# Side-chain substitutions in a minibinder against UPF0102 protein FQY83_16625

The binder covers a mostly helical surface of the bacterial UPF0102 protein FQY83_16625. Leucine, alanine and glutamine side chains line one target helix, and nearby loops add a phenylalanine and positively charged arginines. All structures and binding effects described here are computed; none comes from a measurement.

Target sequence: MRSRGAGVEAAAREHLLGAGLRMLAANAAARFGELDLVMLDDDTVVFVEVRYRRSARFGGGAASVDAGKRRRLVLAAQQFLAMHREHRDAPCRFDVVDASGDPAAPQLRWIRDAFRADDA

Starting minibinder, 67 residues: QPIRAETAEELLRLLKEFVARPSSTETFETLFLYGVAIADREEAKGNQEAVDEIEFGILLATKAKNR

Modelled complex:
Amino acid sequence: MRSRGAGVEAAAREHLLGAGLRMLAANAAARFGELDLVMLDDDTVVFVEVRYRRSARFGGGAASVDAGKRRRLVLAAQQFLAMHREHRDAPCRFDVVDASGDPAAPQLRWIRDAFRADDA
Amino acid sequence: QPIRAETAEELLRLLKEFVARPSSTETFETLFLYGVAIADREEAKGNQEAVDEIEFGILLATKAKNR
């Protein structure tokens, strides 16, 4: 019951799988930070940040990914690509999944291309 | 010639050169991975100054590659 983060991440994962993406990794630790979900959308590697807020009325998760966090996510993604040579030349993007409401059955908002690597 | 870096000093020199004259993605990835490995090793020795310098150099090289 108290694993809200794990339940929210599972809901986000299932949402993305249902949309046709494939999972490459979850909770991938790197020197610069952790990648919540790494997915594959056709040939594109998608790095997904999963955010949870009990109420969606306060701007959502995408608005709360600050510049320092974005920078660390970009560096973590670079490490993932460098360590997984089968995806080295793949295009990539950064998505956010905002989760709100009941963590056991959250409302999800999937924000494609939430930020670009050069925004960091 | 293959890029090699075994010490923090060698790596930092190569990172500075890459920042000044960015080359290939393959070169960047090689330097990035050397940087991670050397930073891990220096951190295990307690040499936080070297770790900080390497991580900053990697950040600068990443920005230079992305331009």

The starting design meets the target through its second and third helices. Binder Asp40, Glu43 and Glu55 form salt bridges with target Arg31, and binder Glu29 pairs with target Arg88. Mostly nonpolar binder side chains cover target Phe32, Leu75, Gln78 and Ala82. Both chains have a phenylalanine at position 32. Each trial makes one substitution in the running best, which is initially the starting design.

## Trial 1: A39E

Against the running best, the A39E variant loses on predicted affinity. Binder Ala39, on helix 2, rests against target Arg31, whereas the glutamate variant has no reliably modelled binding position. An acid beside an arginine can look attractive, but binder carboxylates already surround this one. Another, on a longer side chain than alanine's, may crowd and repel them. Ala39 stays.

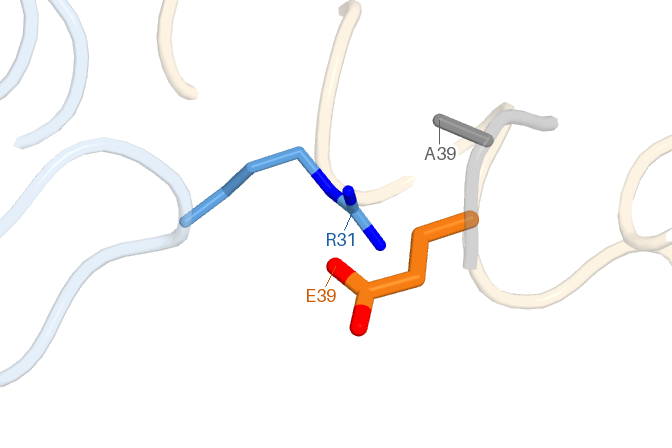
A39E is laid onto the earlier design's pose, with the old side chain in gray, the new one in orange and target Arg31 in blue. Here and below, any dashes link polar atoms that lie close in one sampled model; the text follows the consensus of the predictions, so the two can differ.

## Trial 2: I58Y

Here is what I58Y does to this binder: it lowers predicted affinity. Binder Ile58, on helix 3, makes a nonpolar contact with target Phe32. With tyrosine there, the arrangement of the complex becomes uncertain. Aromatic rings can pair well, but this rigid ring and its polar hydroxyl may not fit the available space. The substitution is dropped.

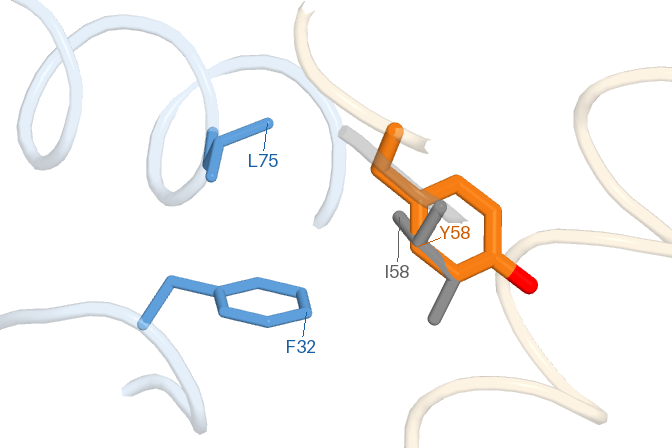
I58Y is shown with target Phe32 and Leu75.

## Trial 3: I58M

Introducing I58M into the binder greatly increases its computed affinity for the target. Binder Met58 lies against target Phe32, just as isoleucine does, so the gain involves no new partner for this residue. Methionine is unbranched and flexible, and it plausibly follows the face of the ring better than either branched isoleucine or rigid tyrosine. The I58M variant becomes the running best.

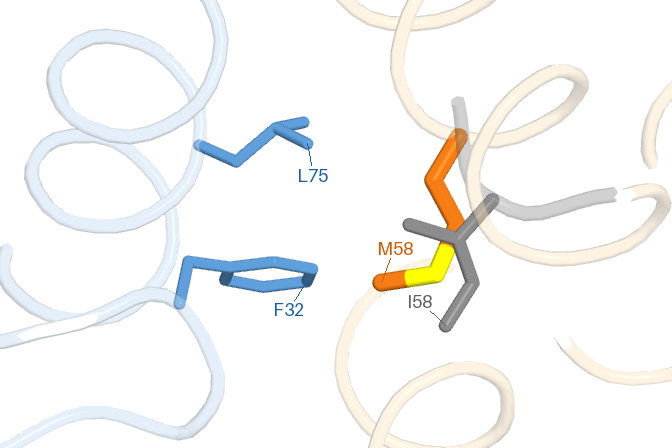
I58M is shown with target Phe32 and Leu75.

## Trial 4: V51N

For the binder in complex with the target, V51N is predicted to be a strongly affinity-reducing change. Binder Val51, on helix 3, only grazes target Arg31, and the asparagine variant cannot be placed with confidence. So slight a contact does not explain the loss. Asparagine is polar and a poor helix former, so the cost may arise within the binder itself. Val51 is retained.

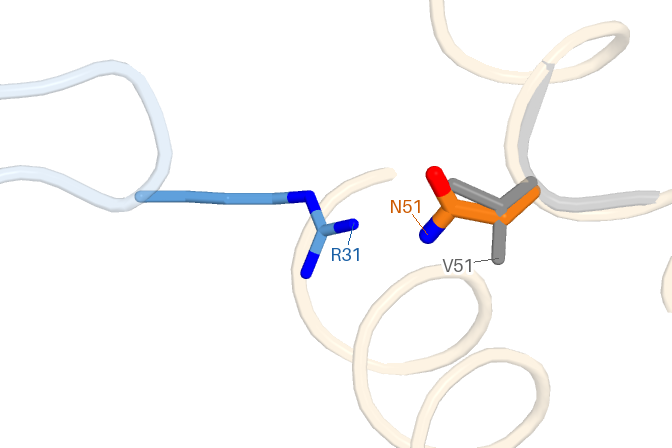
V51N is overlaid on the earlier design's pose beside target Arg31.

## Trial 5: E55N

Against the running best, the E55N variant loses heavily on predicted affinity. Binder Glu55, on helix 3, both forms a salt bridge with target Arg31 and leans on target Phe32. The variant yields no dependable model of the complex. Being shorter and uncharged, asparagine cannot make the salt bridge and probably offers less surface to the ring. Glu55 stays.

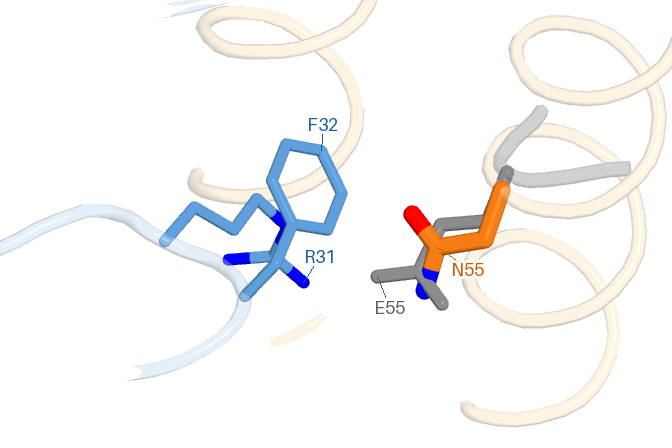
E55N is shown with target Arg31 and Phe32.

## Trial 6: E55K

In this binder, E55K sharply lowers computed affinity. The contacts of binder Glu55 with target Arg31 and Phe32 again give way to an uncertain binding mode. Lysine has the length that asparagine lacks, but it would bring a positive charge toward the arginine. Together, the two substitutions suggest that the negative charge matters here, and the running best keeps it.

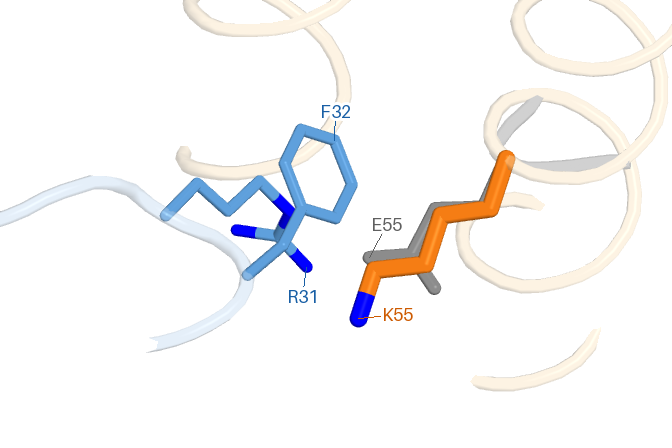
E55K is overlaid on the earlier design's pose beside target Arg31 and Phe32.

## Trial 7: K63E

Introducing K63E greatly decreases the binder's predicted affinity for the target. Binder Lys63, on helix 3, lightly brushes target Ala117, Asp118 and Ala120; the glutamate variant has no well-defined placement. Charges act beyond direct contact, so the reversal may turn an attraction to target Asp118 into a repulsion. Lys63 is kept.

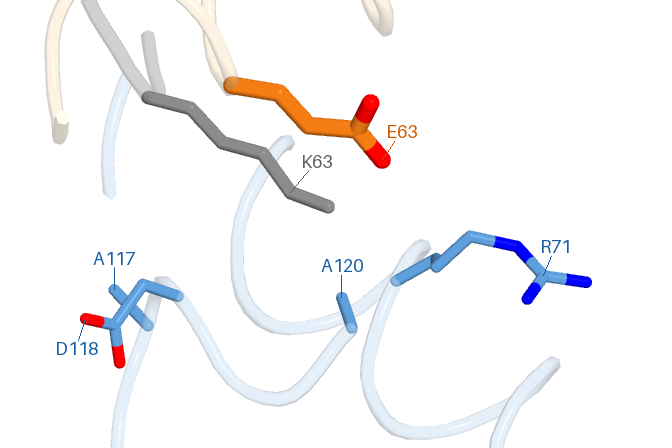
K63E is shown with target Arg71, Ala117, Asp118 and Ala120.

## Trial 8: T62Y

In the modelled complex, T62Y is a strongly affinity-reducing change. Binder Thr62, on helix 3, sits against target Gln78, and with tyrosine no convincing bound arrangement emerges. A likely reading is that the helices approach closely here, leaving room for a compact side chain but too little for a large ring. The running best is unchanged.

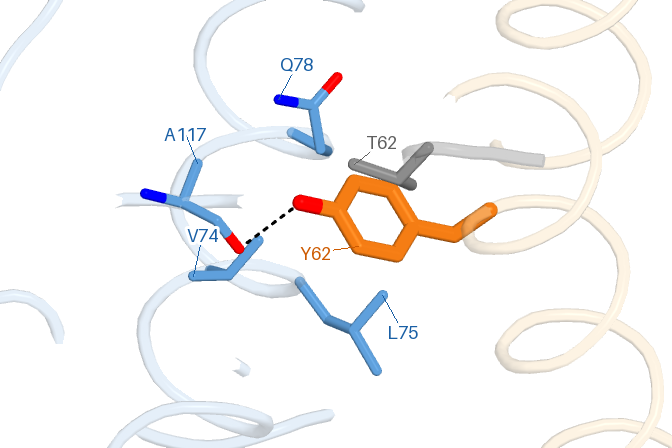
T62Y is shown with target Val74, Leu75, Gln78 and Ala117.

## Trial 9: D40W

Against the running best, the D40W variant loses on computed affinity. Binder Asp40, on helix 2, forms a salt bridge with target Arg31, whereas tryptophan makes only glancing contact with it. An aromatic ring can attract an arginine through a cation–π interaction, but that requires close approach to the ring face. The light contact here apparently fails to replace the charge pair, and Asp40 stays.

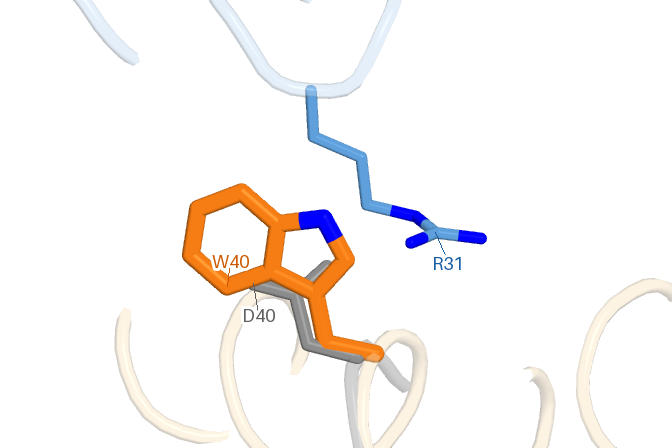
D40W is shown with target Arg31.

## Trial 10: D40F

Here is what D40F does to this binder: it lowers predicted affinity by a wide margin. Phenylalanine removes the charge that pairs binder Asp40 with target Arg31, and the variant's position on the target is unresolved. Both aromatic replacements point to a preference for the acid, although the contacts do not explain why phenylalanine costs more. The substitution is discarded.

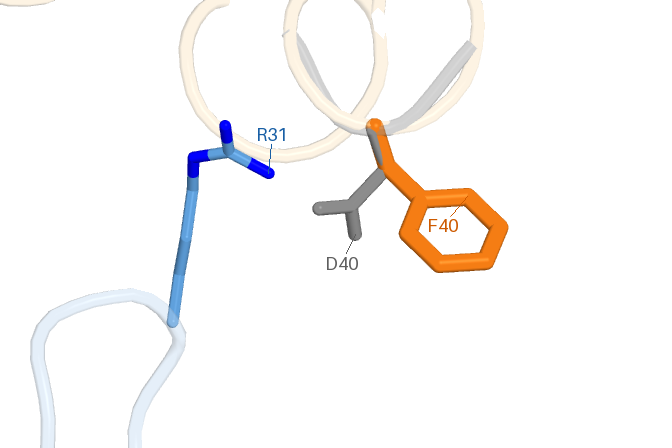
D40F is overlaid on the earlier design's pose beside target Arg31.

## Trial 11: F28Y

Introducing F28Y into the binder decreases its modelled affinity for the target. Binder Phe28, on helix 2, lies against target Gln78, and tyrosine preserves that contact, so the cause is not evident from the contacts alone. The added hydroxyl may lose access to water without gaining a hydrogen bond in return. Phe28 remains.

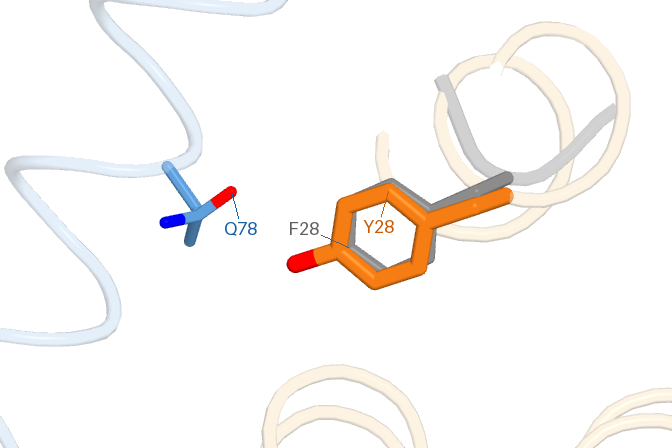
F28Y is shown with target Gln78.

## Trial 12: L59V

For the binder in complex with the target, L59V is predicted to reduce affinity severely. Binder Leu59 reaches from helix 3 to target Arg71 and Leu75, while the valine variant has no trustworthy bound model. Valine is also nonpolar, but it is shorter and branches next to the backbone. It probably falls short of these partners and suits the helix less well. Leu59 is retained.

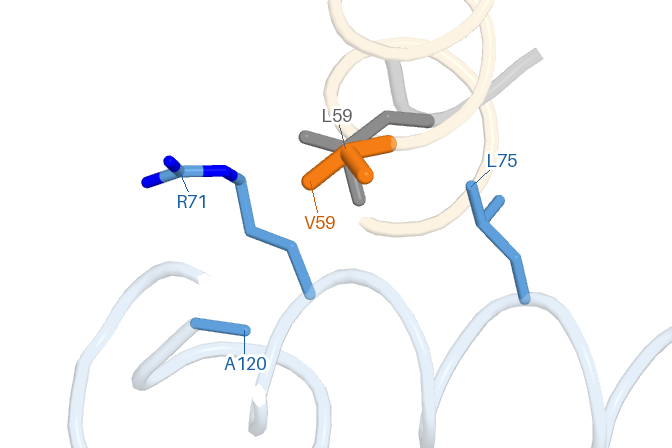
L59V is shown with target Arg71, Leu75 and Ala120.

## Trial 13: F56E

Against the running best, the F56E variant wins on predicted affinity. In this comparison, neither phenylalanine nor glutamate at binder position 56, on helix 3, keeps a consistent contact with the target, so direct contacts do not account for the gain. Glutamate may suit an exposed site better, and its charge may complement the arginines of the target surface. F56E joins I58M in the running best.

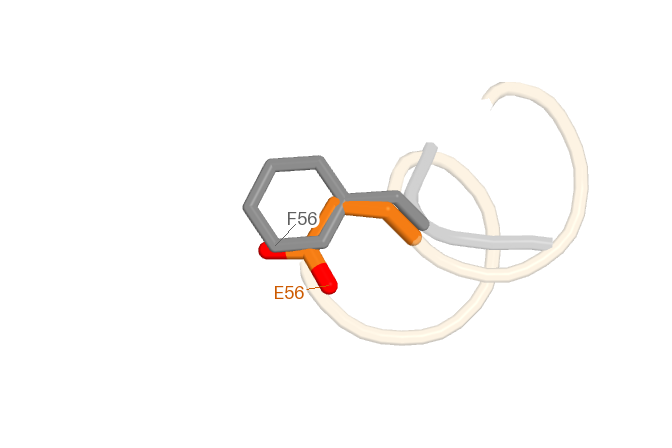
F56E is shown alone, with no target residue close enough to be drawn.

## Trial 14: E29F

In this binder, E29F raises computed affinity. Binder Glu29, on helix 2, touches target Ala82 and Arg88 and forms a salt bridge with the latter. Phenylalanine gives up the salt bridge, stays against both residues and also reaches target Leu81. The broader nonpolar contact seems to outweigh the charge pair, which may be worth little if it is exposed to water. E29F is carried forward with I58M and F56E.

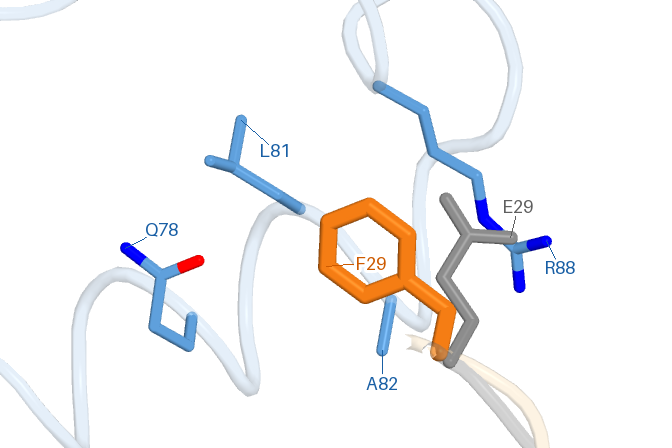
E29F is shown with target Gln78, Leu81, Ala82 and Arg88.

## Trial 15: F32K

Introducing F32K into the binder greatly decreases its predicted affinity. Binder Phe32, on helix 2, occupies the middle of the interface, against target Phe32, Leu75, Gln78 and Gln79. The lysine variant cannot be positioned reliably. Lysine would probably bury a positive charge among residues that offer no acid to balance it. The binder keeps Phe32.

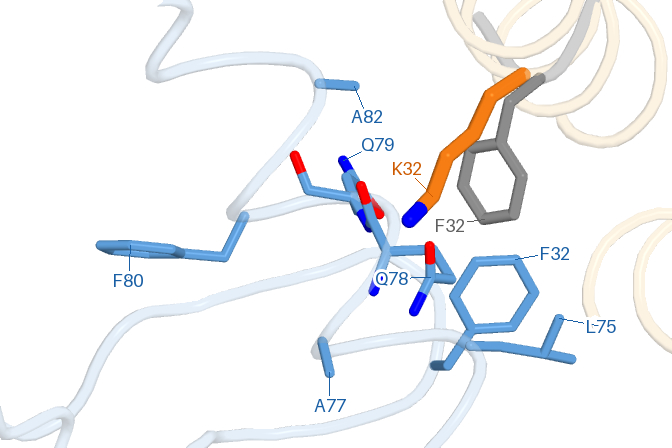
F32K is overlaid on the earlier design's pose among target residues including Phe32, Leu75, Gln78 and Gln79.

## Trial 16: F32I

In the modelled complex, F32I is a roughly affinity-neutral change. Binder Ile32 keeps the contact with target Gln78 and gains one with Ala82, but loses target Phe32, Leu75 and Gln79. Elsewhere, the hydrogen bond from binder Lys65 to target Gln78 disappears. It is unclear why these losses cost so little. Set beside F32K, the result suggests that nonpolar character matters more here than the ring itself. With no gain predicted, the running best retains Phe32.

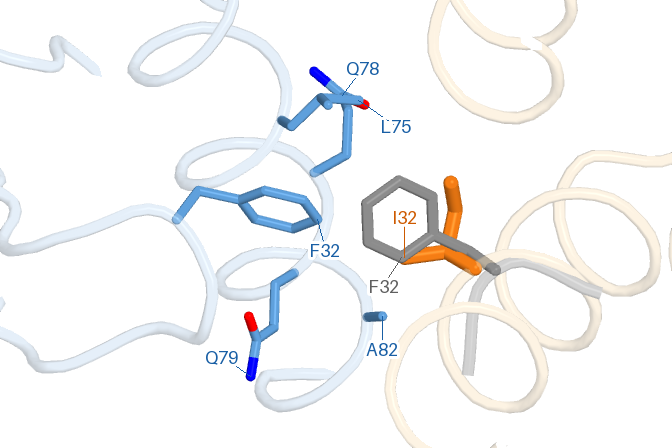
F32I is shown with target Phe32, Leu75, Gln78, Gln79 and Ala82.

## Trial 17: F29N

Against the running best, the F29N variant loses heavily on computed affinity. Binder Phe29 spans target Leu81, Ala82 and Arg88, whereas asparagine reaches only Ala82. Asparagine offers neither the charge of glutamate nor the broad surface of phenylalanine, which probably accounts for the large loss. Phe29 stays.

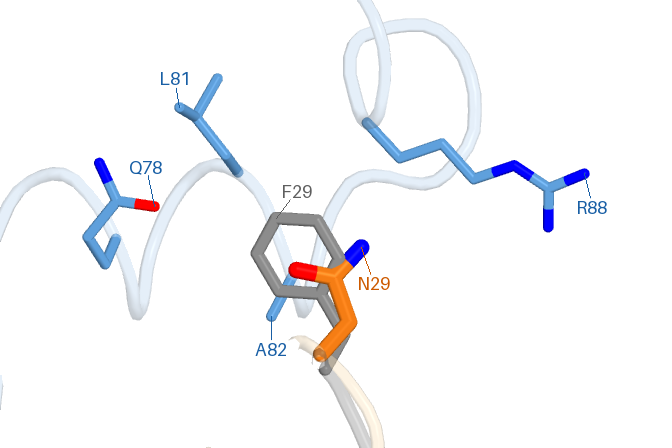
F29N is shown with target Gln78, Leu81, Ala82 and Arg88.

## The best design of the series

The overall best carries E29F, F56E and I58M, and its predicted binding is far better than that of the starting design.

Final sequence: QPIRAETAEELLRLLKEFVARPSSTETFFTLFLYGVAIADREEAKGNQEAVDEIEEGMLLATKAKNR

Its interface is modelled with confidence. In this complex, binder Glu56 forms a salt bridge with target Arg71. That pairing may contribute to the benefit of F56E, although it is not a consistent feature in Trial 13. Binder Val36 lies against target Arg31, Phe32 and Gln79. Hydrogen bonds join binder Thr25 to target Asp89, binder Lys65 to target Gln78, and binder Lys63 to the backbone of target Ala120.

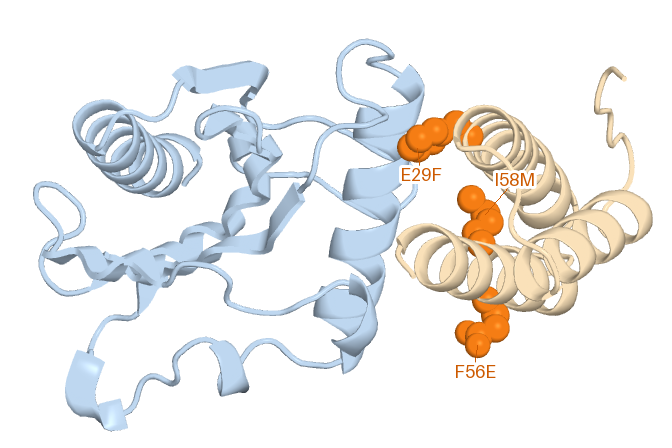
The whole final complex is shown with the target in pale blue, the binder in pale orange and the side chains from E29F, F56E and I58M as orange spheres.

## What this target wants from a binder

The predictions favor a closely fitted nonpolar center. Flexible methionine at binder position 58 suits target Phe32, leucine at 59 reaches target Arg71 and Leu75, and phenylalanine at 29 covers target Leu81, Ala82 and Arg88. Binder position 32 accepts phenylalanine or isoleucine about equally. Against target Gln78, the preferred binder residues are phenylalanine at 28 and compact threonine at 62.

Around this center, the predictions favor complementary charges: acids at binder positions 40 and 55 alongside binder Glu43 at target Arg31, glutamate at 56 near target Arg71, and lysine at 63 near target Asp118. Salt bridges appear unequal in value, since the one to target Arg88 can be traded for broader packing, while every tested removal of one to target Arg31 lowers predicted affinity.

On the binder, the predictions disfavor tyrosine at 28, 58 or 62, asparagine at 29, 51 or 55, aromatic rings at 40 and the shorter valine at 59. They also argue against misplaced charge, whether a lysine at 32, an extra acid at 39 or a reversal at 55 or 63.